The target is hydrogenase 3 maturation protease from Candidatus Aminicenantes bacterium ADurb.Bin147: MNLCKPLDWKAAVTAAADSAGRVVVCGIGNDLRGDDAAGPLCLQRLRTALDGRSGGSAPVRRVLFIDGGETPENETGRMRNFHPDLVLLIDAARGGRAPGEIFIVDPESIADEEISTHRISLSLLVRYLKESVRARVLFLGIEPVSTSLHAQVSEPVRRAADELAAFLGQTL

The starting design is a 67-residue minibinder: SITEIQLELAVKLFKEILQEVKDLVKELKKTGSEKTAKEIKAKVKFLKILAGEIKDFINEAIEEAKQ

Backbone model:
Amino acid sequence: MNLCKPLDWKAAVTAAADSAGRVVVCGIGNDLRGDDAAGPLCLQRLRTALDGRSGGSAPVRRVLFIDGGETPENETGRMRNFHPDLVLLIDAARGGRAPGEIFIVDPESIADEEISTHRISLSLLVRYLKESVRARVLFLGIEPVSTSLHAQVSEPVRRAADELAAFLGQTL
Amino acid sequence: SITEIQLELAVKLFKEILQEVKDLVKELKKTGSEKTAKEIKAKVKFLKILAGEIKDFINEAIEEAKQ
């Protein structure tokens, strides 16, 4: 058995994007709460990377970037009107993994004994996108260290946001 | 039409979530669970969002029928 297999998120993104002409990338989180800035930070890095690519040819894929903040479910109209084949949701997520680890999140899984309103709203957004918009959806999580108010983004999470943005910039 | 398909799918999802809320209200009456109350609240909020989407689809379908 090969116990050194890479994290499956790169393969999942590559496979999903290969057949997608229209992609939404939605960064989720509060950039004033430490590592809860993971999604917005990644989105910012990705925008910067793509702005540096002022190449003149029409892209193979069309990409819409959405800053979803803490209420990405309010962006359903923008997502629907774009007619995406794939929606990538990026958020800090506790999955019992190493700090800064990037992984695919099951939006219906419960991390703790309590279900938050935020997590419930994200799962409903995913249902809407899959069932009504008929898009494929990947929920990419970055394991946080701390989401305390006014905390700085931790080094592992900053590095993860840079890595994810670089990969998306090359893949999309 | 694509608009009619999108409307049908959105209405189906609305009915599903509404039924889930009805079932959760029965559960809440039995248990008083704070978790159940939070779930109802989030789902009702999302039903309002989805109602807005359905309204848009209906208006689009009406305009298409006038063509």

The site is mostly helical. The target's Ile120, Leu124, Leu125 and Tyr128 form a hydrophobic patch, bordered by Glu73, Thr76, Arg80, Arg127 and Ser132. The binder's first helix lies along target Arg127 to Arg134, while its second runs from target Ile120 across the patch to Arg80. Every structure and outcome here is a computed prediction, not a measurement. Each mutant is built on, and compared with, the best design so far, the incumbent.

## L13A and F46Y

Together, L13A and F46Y make predicted binding much worse. Binder Leu13 lies against target Arg127 and Tyr128, and binder Phe46 against Glu73, Leu124, Leu125 and Tyr128. The mutant cannot be placed reliably. Removing hydrophobic bulk or burying a hydroxyl could each be responsible.

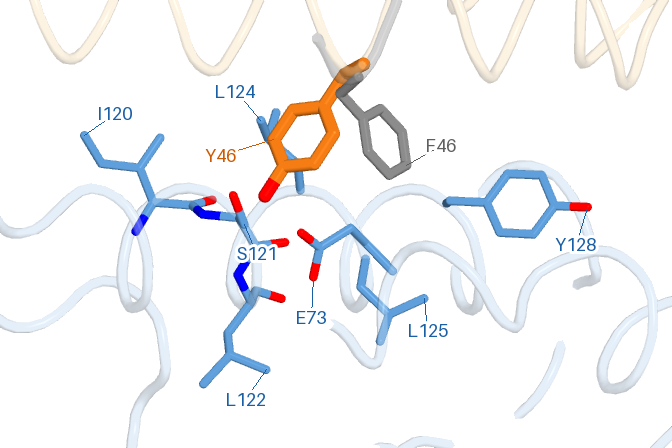
F46Y, with the mutant superimposed on the earlier pose, showing the old side chain in gray, the new in orange, and target residues including Glu73, Leu124, Leu125 and Tyr128 in blue. Only one of the repeated predictions is pictured each time, with dashes for its possible hydrogen bonds; only those that persist from model to model count as bonds in the text.

## L9I

According to the prediction, L9I makes the binder far worse at holding the target. Leu9, in the first helix, meets target Ser132 and Arg134; isoleucine keeps only Ser132. The second helix also loses contacts with target Thr76, Gly77 and Arg80, so branching near the backbone may disturb how the binder sits.

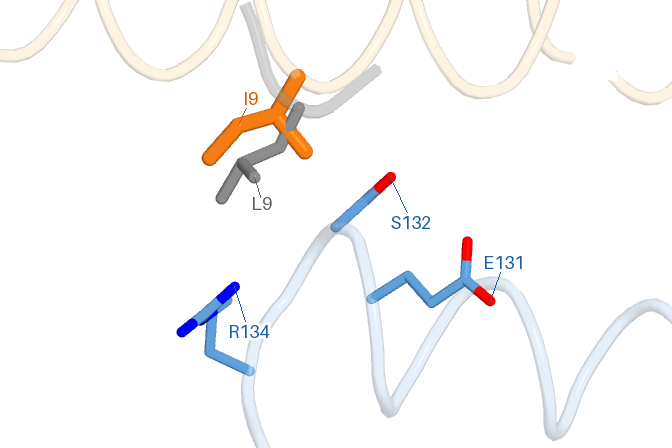
L9I beside target Glu131, Ser132 and Arg134.

## L9G and E53Q

In silico, L9G with E53Q should raise affinity. Gly9 only grazes target Glu131 and Ser132, but binder Gln6 gains hydrogen bonds to Ser132 and the Val133 backbone, perhaps because glycine leaves room for a closer approach. On the second helix, Gln53 keeps the hydrogen bonds to target Thr76 and Tyr128, giving up the Gly77 backbone bond and the Arg80 salt bridge. Neither mutation can be credited alone, and both go forward.

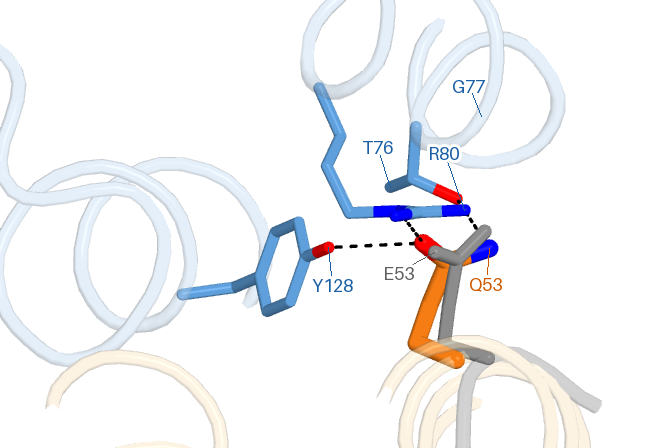
E53Q among target Thr76, Gly77, Arg80 and Tyr128.

## E16K and E39I

The modelled consequence of E16K with E39I is greatly weakened binding. Lys16 removes a like-charge pairing with target Glu131, but replaces the salt bridge to Arg127 with a glancing contact between positive groups. Binder Ile39 keeps target Ile120 and adds Ile115, while binder Gln6 and Ala42 lose contacts. The charge reversal is a plausible cause, though it is not isolated.

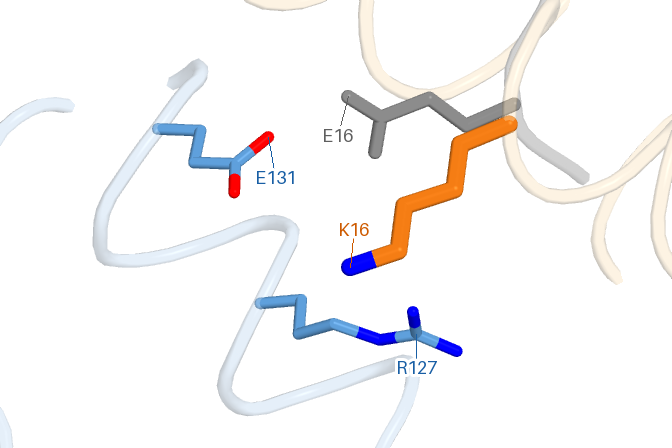
E16K near target Arg127 and Glu131.

## E39V and L50I

The mutant carrying E39V and L50I is predicted to be strongly affinity-lowering. On the second helix, Val39 still meets target Ile120, but Ile50 hardly reaches target Tyr128, where leucine rests. A new contact between binder Ile5 and target Arg134 does not compensate. Looser packing around the tyrosine may matter, as may the lost glutamate.

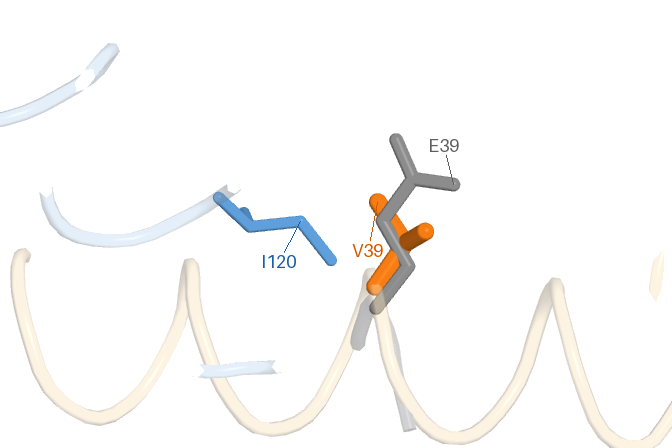
E39V beside target Ile120.

## F14Y

When you put F14Y into the binder, computed affinity falls sharply. Neither ring makes a steady target contact from this first-helix position, yet binder Ala42 loses target Thr117, and binder Gln53 its packing against Thr76. Direct contacts do not explain this; the hydroxyl may disturb the binder's own fold.

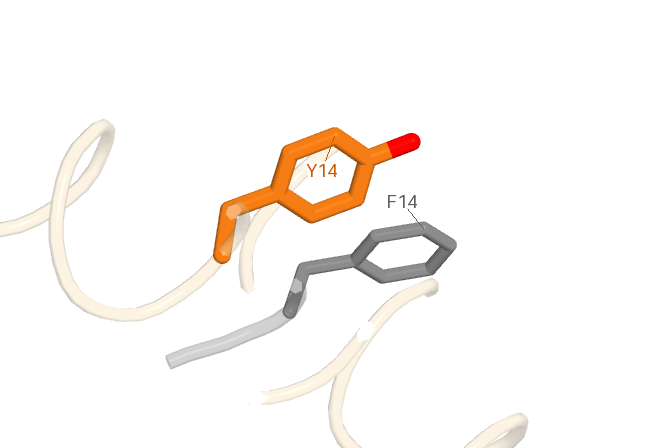
F14Y, with the old binder superimposed on the new pose and no target residue close enough to draw.

## E20M and K45E

With E20M and K45E, predicted binding worsens greatly. In the incumbent, Glu20 pairs with target Arg127 and Lys45 with target Glu73. Methionine cannot form a salt bridge, and glutamate would face another acid. Either could hurt, but the mutant has no dependable docked structure to check.

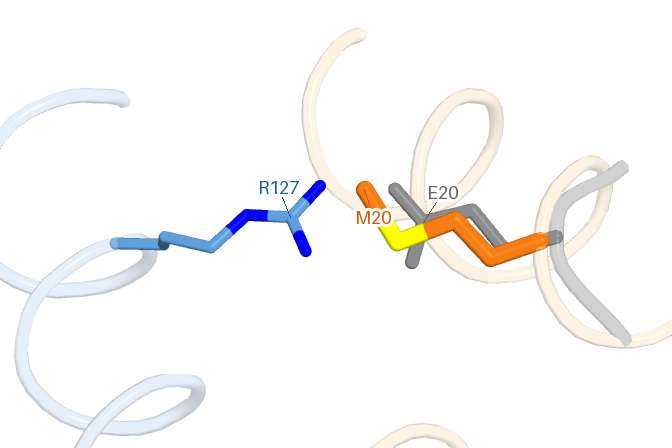
E20M near target Arg127, with the mutant superimposed on the earlier pose.

## F46L

The prediction is that F46L leaves the binder much worse at holding the target. Leucine retains target Leu124 and Tyr128 but loses Glu73 and Leu125. The binder shifts, and its Gln6 and Ile17 part from target Ser132 and Leu124, respectively. The broad phenyl ring probably fills this patch in a way that seats both helices.

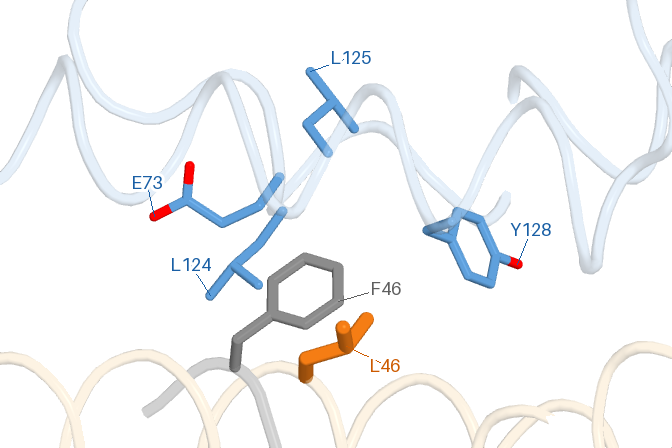
F46L against target Glu73, Leu124, Leu125 and Tyr128.

## K43A

In silico, K43A should lower affinity substantially. Binder Lys43 rests against target Leu124, which alanine scarcely reaches, and contacts rearrange along the second helix, with binder Phe57 leaving target Arg80. Lysine's long hydrocarbon stem seems to serve as a cover for the hydrophobic patch.

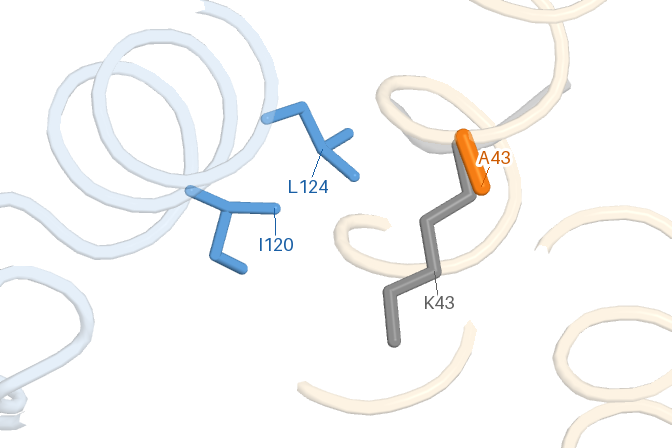
K43A beside target Ile120 and Leu124.

## A10E

The expected consequence of A10E is much weaker binding. Binder Ala10 just brushes target Ser132, whereas glutamate presses against it and hydrogen-bonds to Tyr128. Binder Gly9 gains a backbone bond to Ser132, but Gln6 loses its bonds to target Ser132 and Val133. The larger, charged side chain apparently displaces a better arrangement.

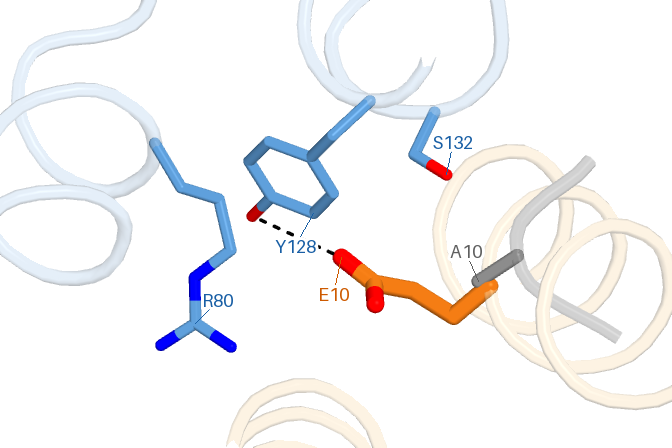
A10E among target Arg80, Tyr128 and Ser132.

## Q6R and D56S

The combination of Q6R and D56S is computed to be strongly affinity-lowering. Binder Arg6 preserves the contacts with target Ser132 and Val133 and adds a hydrogen bond to His83. Binder Ser56 hydrogen-bonds to target Arg80, which the incumbent's aspartate only skims. These apparent gains leave the result unexplained.

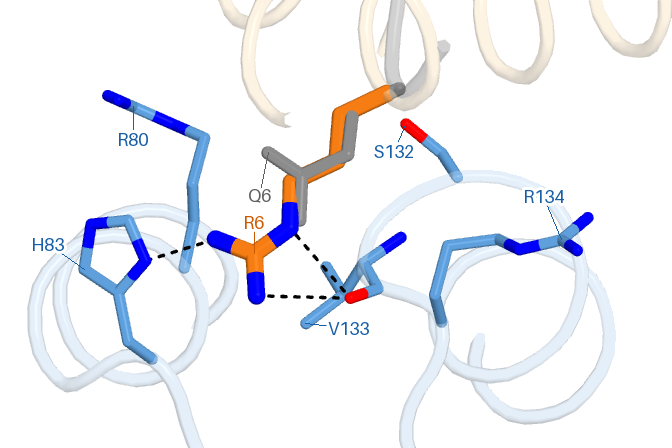
Q6R near target Arg80, His83, Ser132, Val133 and Arg134.

## E60R

When you introduce E60R, predicted affinity drops steeply. Glu60, late in the binder's second helix, forms a salt bridge with target Arg80, and the mutant finds no convincing binding position. Turning attraction into repulsion between arginines is the likely reason.

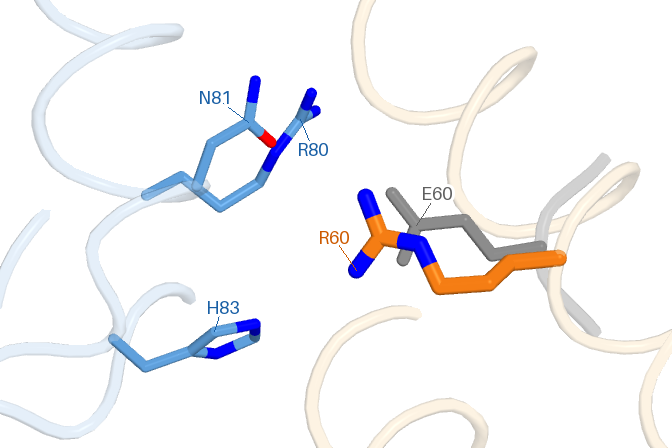
E60R near target Arg80, Asn81 and His83.

## I49K

With I49K, modelled binding becomes far worse. Like the isoleucine, binder Lys49 lies against target Glu73, and it adds a hydrogen bond to Asn74. However, Glu73 loses both its salt bridge with binder Lys45 and its contact with binder Phe46. A second lysine may disrupt an acid that already has a partner.

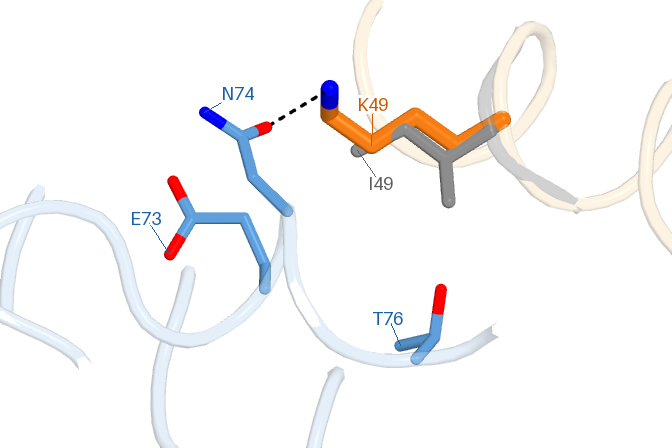
I49K beside target Glu73, Asn74 and Thr76.

## L50I and E60S

According to the prediction, L50I with E60S makes the binder much poorer at holding the target. The incumbent's Leu50 contacts target Tyr128 and its Glu60 pairs with target Arg80; the mutant's placement is too uncertain to read. Serine cannot supply that charge, and isoleucine may fit poorly, although L50I again comes with another mutation.

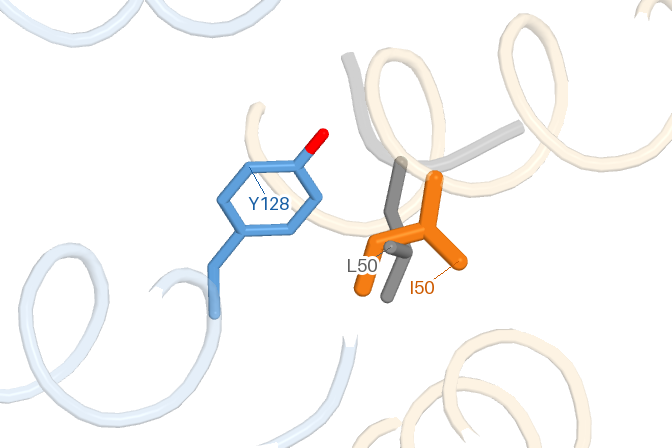
L50I beside target Tyr128.

## F57M

In silico, F57M should increase affinity. Methionine lies against target Arg80 just as phenylalanine does. Binder Ile5, Gln6 and Lys35 gain contacts with target Arg134, Arg80 and Glu113, respectively, though Gln6 loses its bond to the Val133 backbone. A slimmer, flexible side chain may let the helices settle around the arginine. F57M joins L9G and E53Q in the incumbent.

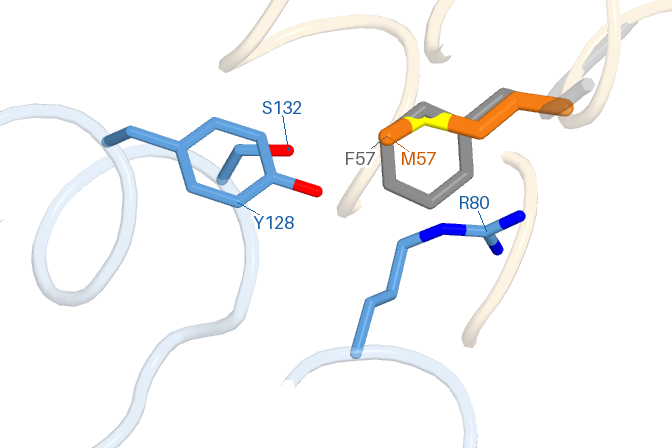
F57M near target Arg80, Tyr128 and Ser132.

## Q53T and D56R

The predicted consequence of Q53T with D56R is severely weakened binding. The incumbent's Gln53 touches target Thr76 and hydrogen-bonds to Arg80 and Tyr128, while its Asp56 grazes Arg80. Neither replacement holds a steady contact, and the binder moves, its Lys35 and Lys43 leaving target Glu113 and Leu124. Threonine may be too short, and arginine may repel Arg80.

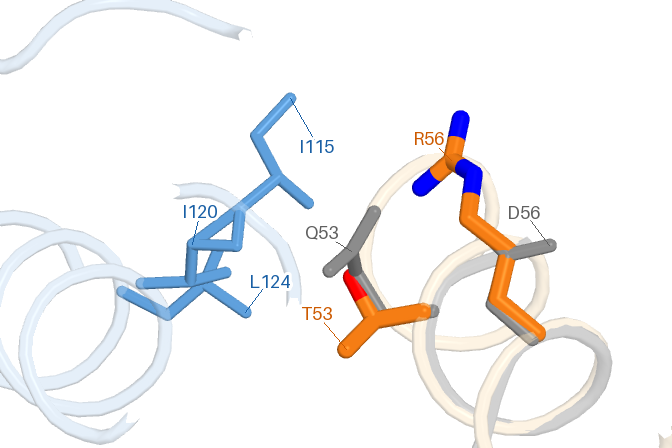
Q53T and D56R, with the old binder superimposed on the new pose and target Ile115, Ile120 and Leu124 drawn.

## The final design

The best design carries L9G, E53Q and F57M and is predicted to bind far better than the start, with a confidently modelled interface: SITEIQLEGAVKLFKEILQEVKDLVKELKKTGSEKTAKEIKAKVKFLKILAGQIKDMINEAIEEAKQ

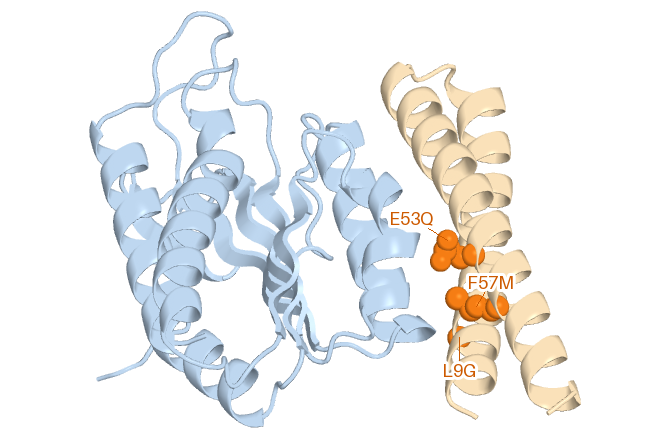
The final complex, with the target pale blue, the binder pale orange and side chains that differ from the start as orange spheres.

## What this target wants

Over the target's hydrophobic patch, the predictions favor phenylalanine at binder position 46, a long side chain at 43 and a nonpolar one at 49. Binder Leu13 and Leu50 flank target Tyr128 and look worth keeping, though they change only in paired mutants.

Around the rim, the predictions favor complementary charges: binder Glu60 for target Arg80 and, on evidence from pairs, Glu16 and Glu20 for target Arg127 and Lys45 for target Glu73. They prefer flexible methionine to phenylalanine at binder position 57, and favor tiny Gly9 together with hydrogen-bonding Gln53, an arrangement in which binder Gln6 meets target Ser132.

They argue against shrinking binder residues 43 or 46, putting isoleucine at 9, glutamate at 10, tyrosine at 14 or lysine at 49, and reversing the rim charges. An added hydrogen bond is no assurance of better predicted binding, particularly when it displaces contacts nearby.